Interviewer: How does an antibody grip a site that mixes greasy side chains with exposed backbone and charged groups? The target is a HypC/HybG/HupF family hydrogenase formation chaperone from the Patescibacteria group.

Target sequence: MCVTFPGKIISKKGMTAVVESNGRKVEIKIDAVPDVKKEDWILVYGDLALKRMSKKEAEETIKILSND

Starting antibody Fv: VH: EVQLQQSGPELVKPGASVKMSCKASGYIPRSLIFHWNKQSHGKSLEWIGYILVHLEVTGYNHKFKGKATLTVDKSSSTAYMDVRTLTSEDSAVYYCGRQDKDIIDYWGQGTTLTVSS VL: DVLMTQTPLSLPVSLGDQASISCRSSQTLLDVWGENILEWYLQKPGQSPKLLIYKASNRASGVPDRFSGSGSGTDFTLKISRVEAEDLGVYYCFQLLHLPHTFGGGTKLEIK

A model of the two together, with the target as the first chain:
Amino acid sequence: MCVTFPGKIISKKGMTAVVESNGRKVEIKIDAVPDVKKEDWILVYGDLALKRMSKKEAEETIKILSND
Amino acid sequence: EVQLQQSGPELVKPGASVKMSCKASGYIPRSLIFHWNKQSHGKSLEWIGYILVHLEVTGYNHKFKGKATLTVDKSSSTAYMDVRTLTSEDSAVYYCGRQDKDIIDYWGQGTTLTVSS
Amino acid sequence: DVLMTQTPLSLPVSLGDQASISCRSSQTLLDVWGENILEWYLQKPGQSPKLLIYKASNRASGVPDRFSGSGSGTDFTLKISRVEAEDLGVYYCFQLLHLPHTFGGGTKLEIK
């Protein structure tokens, strides 16, 4: 698994969000990007959302990660 | 095979800047992340920051924010670190490391920086 | 910042002894996938650090089976079953989960 991965926001509660990545759901801290919404893509580092991503960027990154 | 070749030693005056390089060769993962570390003489290692090559996303140890700047040339798989406003406290060996997925598996040979008045 | 505390700082041994090095983190190193994102390095004199163990317990390629890593969460151990001369140097633990990433202070393995 990669420490850095794109994930799609499924739900939020407080300063955490449930994120789907690679068919799995994980809890991610969103303190750095509190304005994310359901269906937004984010770049995750460890357990922290770093920034929002466009859908295109996320899809390209997923391809890169799956091809390695 | 996999190698990280760092640029040669630097002897510089206080107040100057230096830019050092780290070239990855051999198998290059598409998700390559470069890390930079500092080791002052006789001391432990300190992590400086990373650059995620594909997205050119950087992150810095707060201790080095404003001191170090990380860039990359994607076409040559070469990372650069610029260290500014040099003082004697910046004298150290600087290492690059490559991260493949969740593992930093290879390190460069180090670049020795000496800041001398 | 995650504090990585290594003990002992210096570990004098005779060749053939077992050696054990401890690394404790101030926060859990279990990632969202359930893996411990902890590495062990050996830095021999005059050399760059070399990867020994990744994800707390996996030996890197070419590392002899006398090296083993164990532990989870915040407590980790590196063991060398029979120390050889080529094992001398400074051992570092390193966490690659939390920003900023942090090293332990090092453990020098040296001859008595």

Designer: It has to cover the nonpolar surface while finding partners for the polar groups it buries. Every structure and outcome here is a computed view of the interface, not a laboratory measurement. H: and L: mark the antibody's heavy and light chains, numbered sequentially along each, and unprefixed residues are the target's. The template is the best design so far.

Interviewer: The first trial combines H:Y27→S, H:R30→A, H:L55→Q and L:L99→P. Would that be expected to raise or lower binding?

Designer: Lower it, most likely. H:A30 keeps I64 and gains a backbone hydrogen bond to D68, but loses N67. H:Q55 puts a polar amide against L43, which H:V57 no longer contacts. Poorer nonpolar cover there may matter, though no single substitution can be blamed.

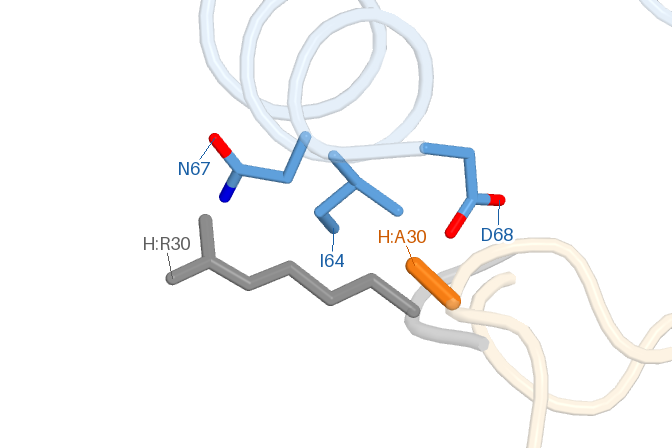
H:R30→A beside I64, N67 and D68, with the old side chain gray, the new one orange and target residues blue. Throughout, dashed lines are the polar contacts of just the one model drawn; the text follows the consensus of the predictions, so the two can differ.

Interviewer: Does H:D100→Y, in CDR-H3, reduce the hold on the target?

Designer: No, the predicted hold becomes firmer. The aspartate sits near D68, negative against negative. Tyrosine rests against D68 and hydrogen-bonds to its backbone, plausibly trading repulsion for useful contact. Hydrogen bonds also appear from H:H54 to T61 and from L:W33 to the C2 backbone. This becomes the template.

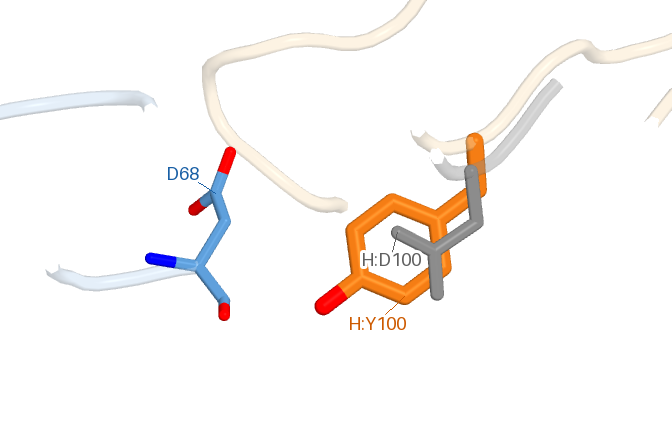
H:D100→Y with target D68.

Interviewer: How would H:V57→E, in CDR-H2, change the interaction?

Designer: It would weaken it greatly, by prediction. Glutamate gives up valine's contact with L43 for a salt bridge with K51. Meanwhile, L:V32 and L:W33 both lose F5, and the bond to C2 disappears. The salt bridge apparently cannot repay those losses.

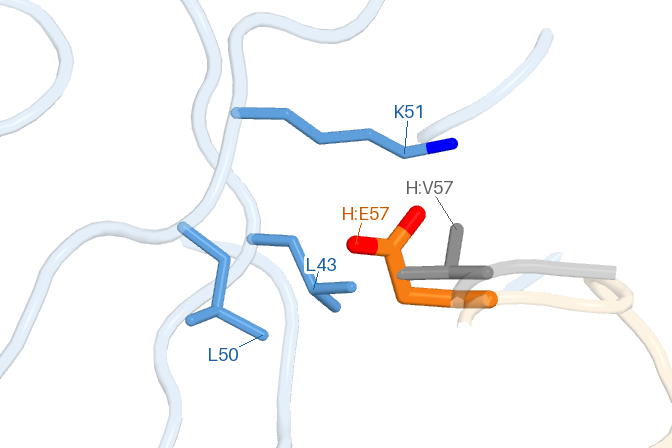
H:V57→E with L43, L50 and K51.

Interviewer: Does L:V32→I improve binding, or is it a liability?

Designer: It's a severe predicted liability. This CDR-L1 valine nestles against F5, V26 and D47. With isoleucine, just one carbon larger, the antibody cannot be placed reliably. Crowding is possible, but there are no dependable contacts to confirm it.

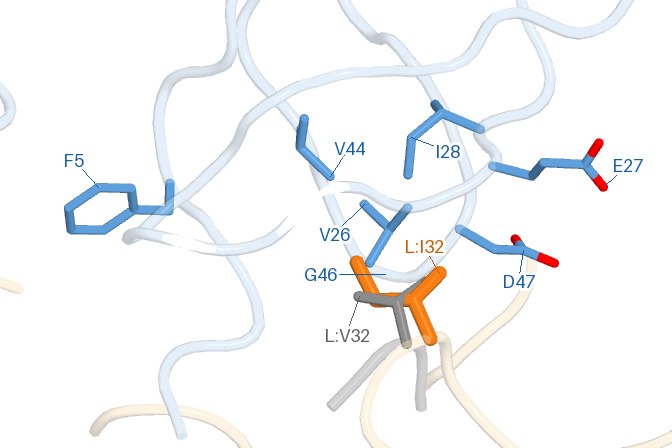
L:V32→I with F5, V26, E27, I28, V44, G46 and D47.

Interviewer: Should H:V57→E, H:Q99→E, H:Y100→D and H:D102→G together raise or lower binding?

Designer: Lower it sharply, most likely, and no trustworthy complex emerges. The set restores the acid that lay near D68 and removes the side chain resting on V3. Either could hurt, but their effects can't be separated.

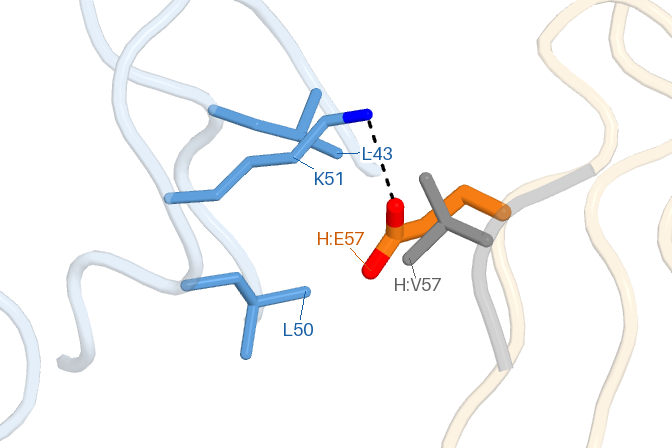
H:V57→E with L43, L50 and K51.

Interviewer: Do H:R30→Y, H:Y50→H, H:Y100→Q and L:L96→I loosen the hold?

Designer: Yes, the modelled hold is much reduced. H:Y30 spreads over I64, N67 and D68, and H:H50 still meets Y45. But H:Q100 has no lasting contact, and the hydrogen bonds to T61 and C2 vanish. Being uncharged may not be enough at H:100, though the other substitutions cloud that reading.

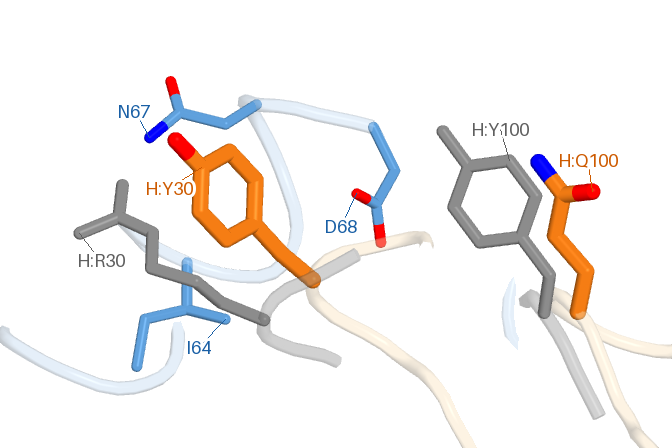
H:R30→Y and H:Y100→Q with I64, N67 and D68.

Interviewer: What would L:V32→F do to the interaction?

Designer: It is predicted to weaken it badly. The ring keeps valine's partners and adds E27 and I28. However, neighboring L:W33 loses S21 and its bond to C2, while L:L97 leaves G46. Together with the isoleucine result, this suggests that extra bulk here unsettles the surrounding fit.

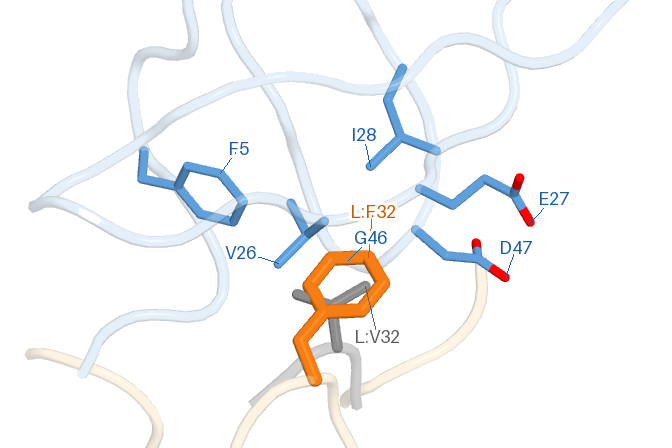
L:V32→F with F5, V26, E27, I28, G46 and D47.

Interviewer: Is H:S31→N, in CDR-H1, a help or a liability?

Designer: A major liability, as modelled. Serine hydrogen-bonds to D68 through both its backbone and its side chain. Asparagine lies against I64 and L65 instead, and the bonds made by H:R30, H:H54 and L:W33 also go. The short hydroxyl seems to suit a spacing that the longer amide cannot match.

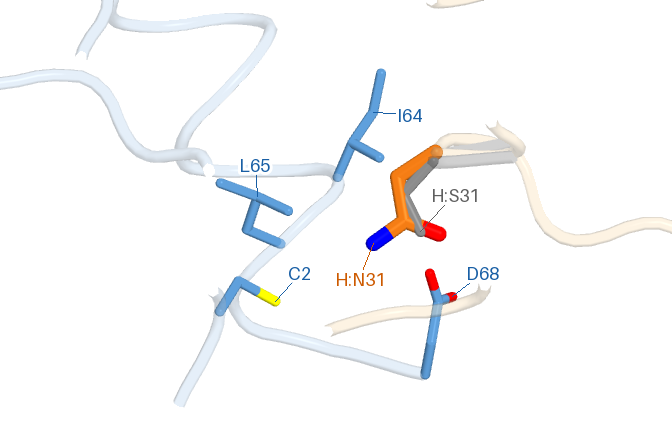
H:S31→N with C2, I64, L65 and D68.

Interviewer: Would you expect H:Y100→A, H:D102→G, L:L96→Y and L:L97→Y to raise or lower binding?

Designer: Lower it considerably, most likely. The CDR-L3 tyrosines reach V3, G46 and D47, but H:A100 loses D68 and H:G102 only grazes V3. L:V32 also loses D47. The added rings apparently don't compensate for a stripped-down CDR-H3.

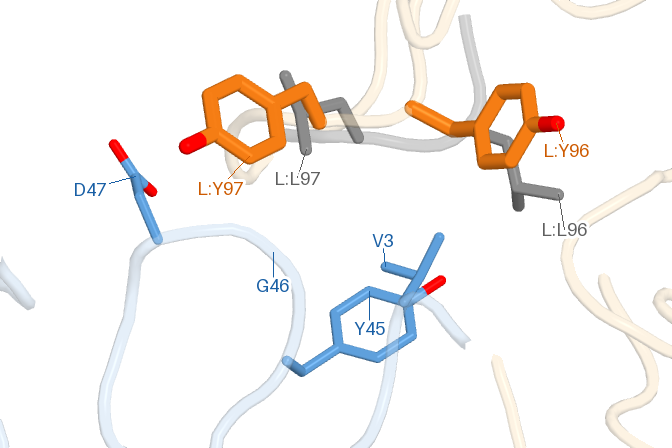
L:L97→Y and L:L96→Y with V3, Y45, G46 and D47.

Interviewer: Is the hold reduced by H:R30→Q, H:L55→K, H:K101→Y and L:L97→V?

Designer: Yes, the predicted hold is reduced. H:Y101 adds a hydrogen bond to the D68 backbone, and H:Q30 keeps arginine's contacts. But H:K55 and H:V57 both lose L43, and the shorter L:V97 hardly reaches G46. As in the first trial, a polar residue at H:55 accompanies poorer cover of L43, without being proven the cause.

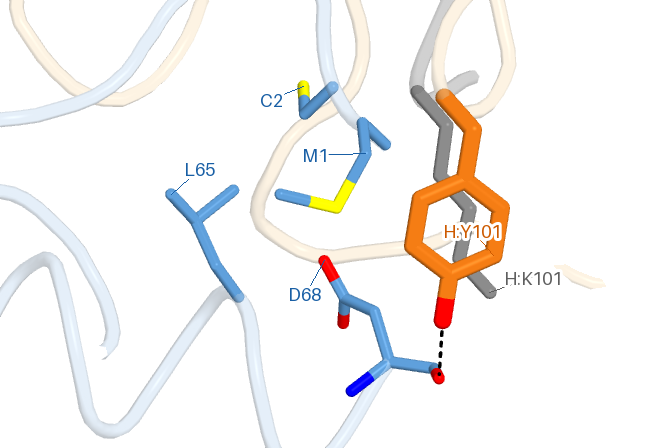
H:K101→Y with M1, C2, L65 and D68.

Interviewer: How would H:L52→I, in CDR-H2, alter the interaction?

Designer: It would strengthen it, according to the prediction. Both side chains merely brush T4 and L43, so direct contact doesn't explain the gain. Nearby H:L55 now reaches M53, so isoleucine's branching closer to the backbone may position the loop better. The template takes on H:I52.

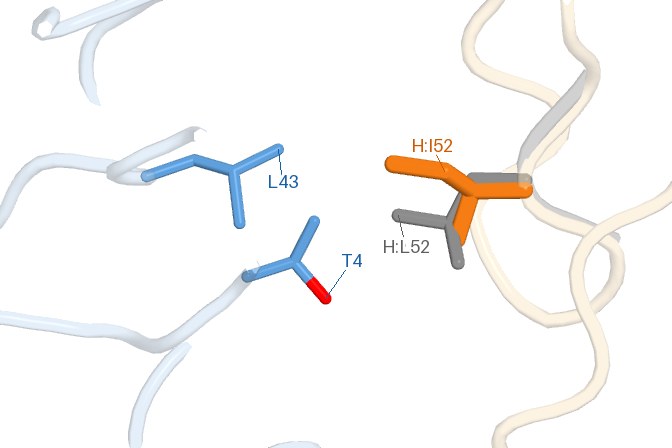
H:L52→I with T4 and L43.

Interviewer: Do H:Y27→W, H:P29→W, H:Y100→N and L:I37→V improve binding or impair it?

Designer: They impair predicted binding heavily. Neither tryptophan finds a stable partner, H:N100 scarcely meets D68, and L:V37 falls short of V3. H:R30 and H:S31 lose their backbone bonds to D68, perhaps because replacing proline reshapes CDR-H1.

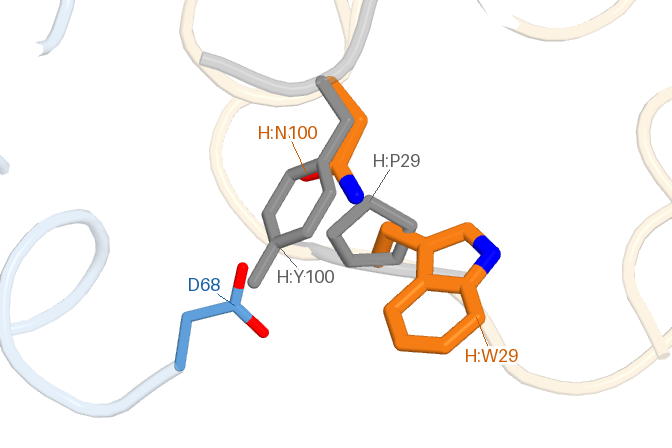
H:Y100→N and H:P29→W with D68.

Interviewer: Which way should H:R30→Y, H:H35→P, H:Y50→E and L:L99→D move binding?

Designer: Far down, most likely, with no reliable binding position found. In the template, H:Y50 and L:L99 lie against Y45. Surrounding that ring with acids could be costly, and proline could distort the strand at H:35, but neither idea is tested alone.

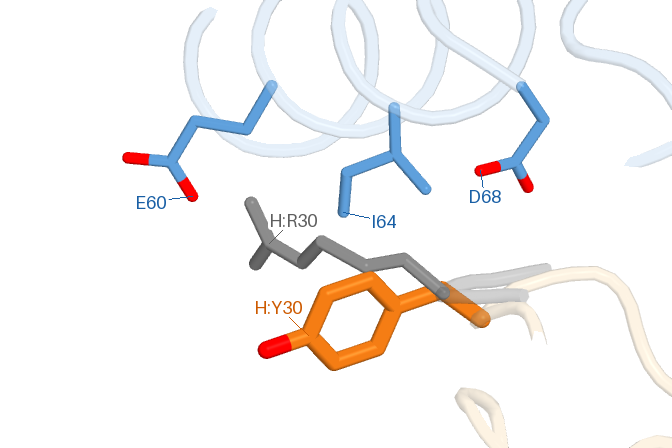
H:R30→Y with E60, I64 and D68.

Interviewer: Do H:V57→E, H:Q99→E, H:D102→S and L:L30→V weaken the hold?

Designer: No, the computed hold becomes firmer. H:E57 forms the K51 salt bridge while keeping contact with L43. H:S102 stays against V3 and adds a hydrogen bond to its backbone, although H:K101 loses C2. H:E99 only skims Y45, and L:V30 has no consistent contact. Since H:V57→E fared poorly alone on an earlier template, its value probably depends on its surroundings. All four substitutions carry forward, with none individually credited.

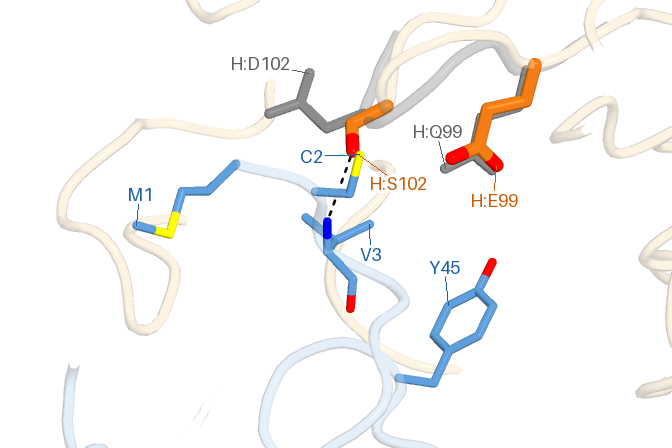
H:D102→S and H:Q99→E with M1, C2, V3 and Y45.

Interviewer: How would H:Y27→F, H:R30→K, H:L55→G and L:L99→Y affect the interaction?

Designer: They are expected to weaken it greatly, leaving the complex too uncertain to read. Glycine removes the side chain covering L43 and M53, and tyrosine adds bulk where L:L99 meets Y45. Both are plausible causes.

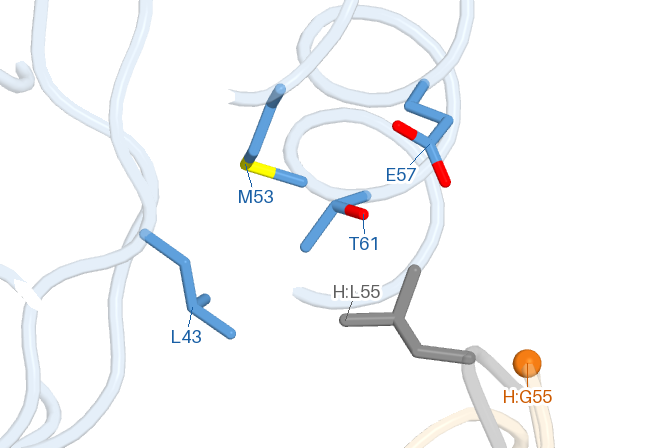
H:L55→G with L43, M53, E57 and T61, the variant overlaid on the earlier design's pose.

Interviewer: Which design comes out best overall?

Designer: The one carrying H:L52→I, H:V57→E, H:Q99→E, H:D100→Y, H:D102→S and L:L30→V. Its predicted binding is far better than the starting design's, and its interface is modelled with confidence.

Final sequences: VH: EVQLQQSGPELVKPGASVKMSCKASGYIPRSLIFHWNKQSHGKSLEWIGYIIVHLEETGYNHKFKGKATLTVDKSSSTAYMDVRTLTSEDSAVYYCGREYKSIIDYWGQGTTLTVSS VL: DVLMTQTPLSLPVSLGDQASISCRSSQTLVDVWGENILEWYLQKPGQSPKLLIYKASNRASGVPDRFSGSGSGTDFTLKISRVEAEDLGVYYCFQLLHLPHTFGGGTKLEIK

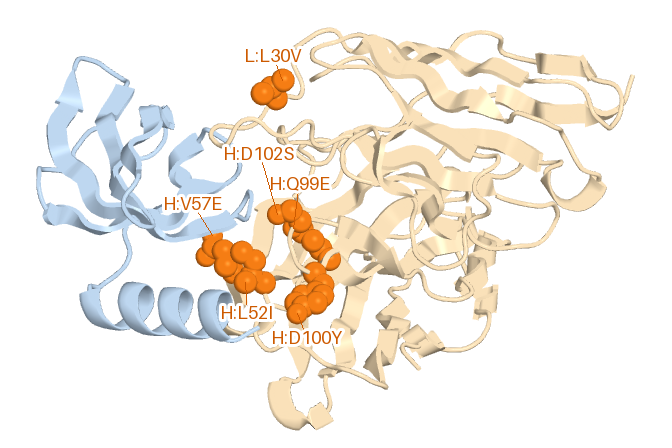
The whole final complex, with the target pale blue, the binder pale orange and side chains differing from the start as orange spheres.

Interviewer: So what does this target want from a binder?

Designer: Around D68, the predictions favor a small hydroxyl at H:31, backbone hydrogen bonds from H:R30 and H:S31, and tyrosine at H:100, which in the final model contributes packing without its earlier hydrogen bond. On the neighboring helix, H:H54 bonds to T61 and rests on I64.

Over L43 and M53, they favor leucine at H:55, with isoleucine nearby at H:52. Glutamate at H:57 can pair with K51, but appears in an improved design only where it also keeps L43. Y45 is held by H:Y50, L:L99 and a hydrogen bond from L:H101.

Near the target's N-terminus, they favor compact valine at L:32 beside the broad ring of L:W33, which covers M1, F5, S21, R24 and V26 and bonds to the C2 backbone. V3 takes nonpolar contact from L:I37 and L:L97, and a backbone hydrogen bond from H:S102.

They argue against an acid at H:100, extra bulk at L:32 and asparagine at H:31. More tentatively, since these came only in combinations, they disfavor polar residues or glycine at H:55 and acids replacing the residues that cover Y45. A new contact seems worthwhile only when the surrounding fit survives.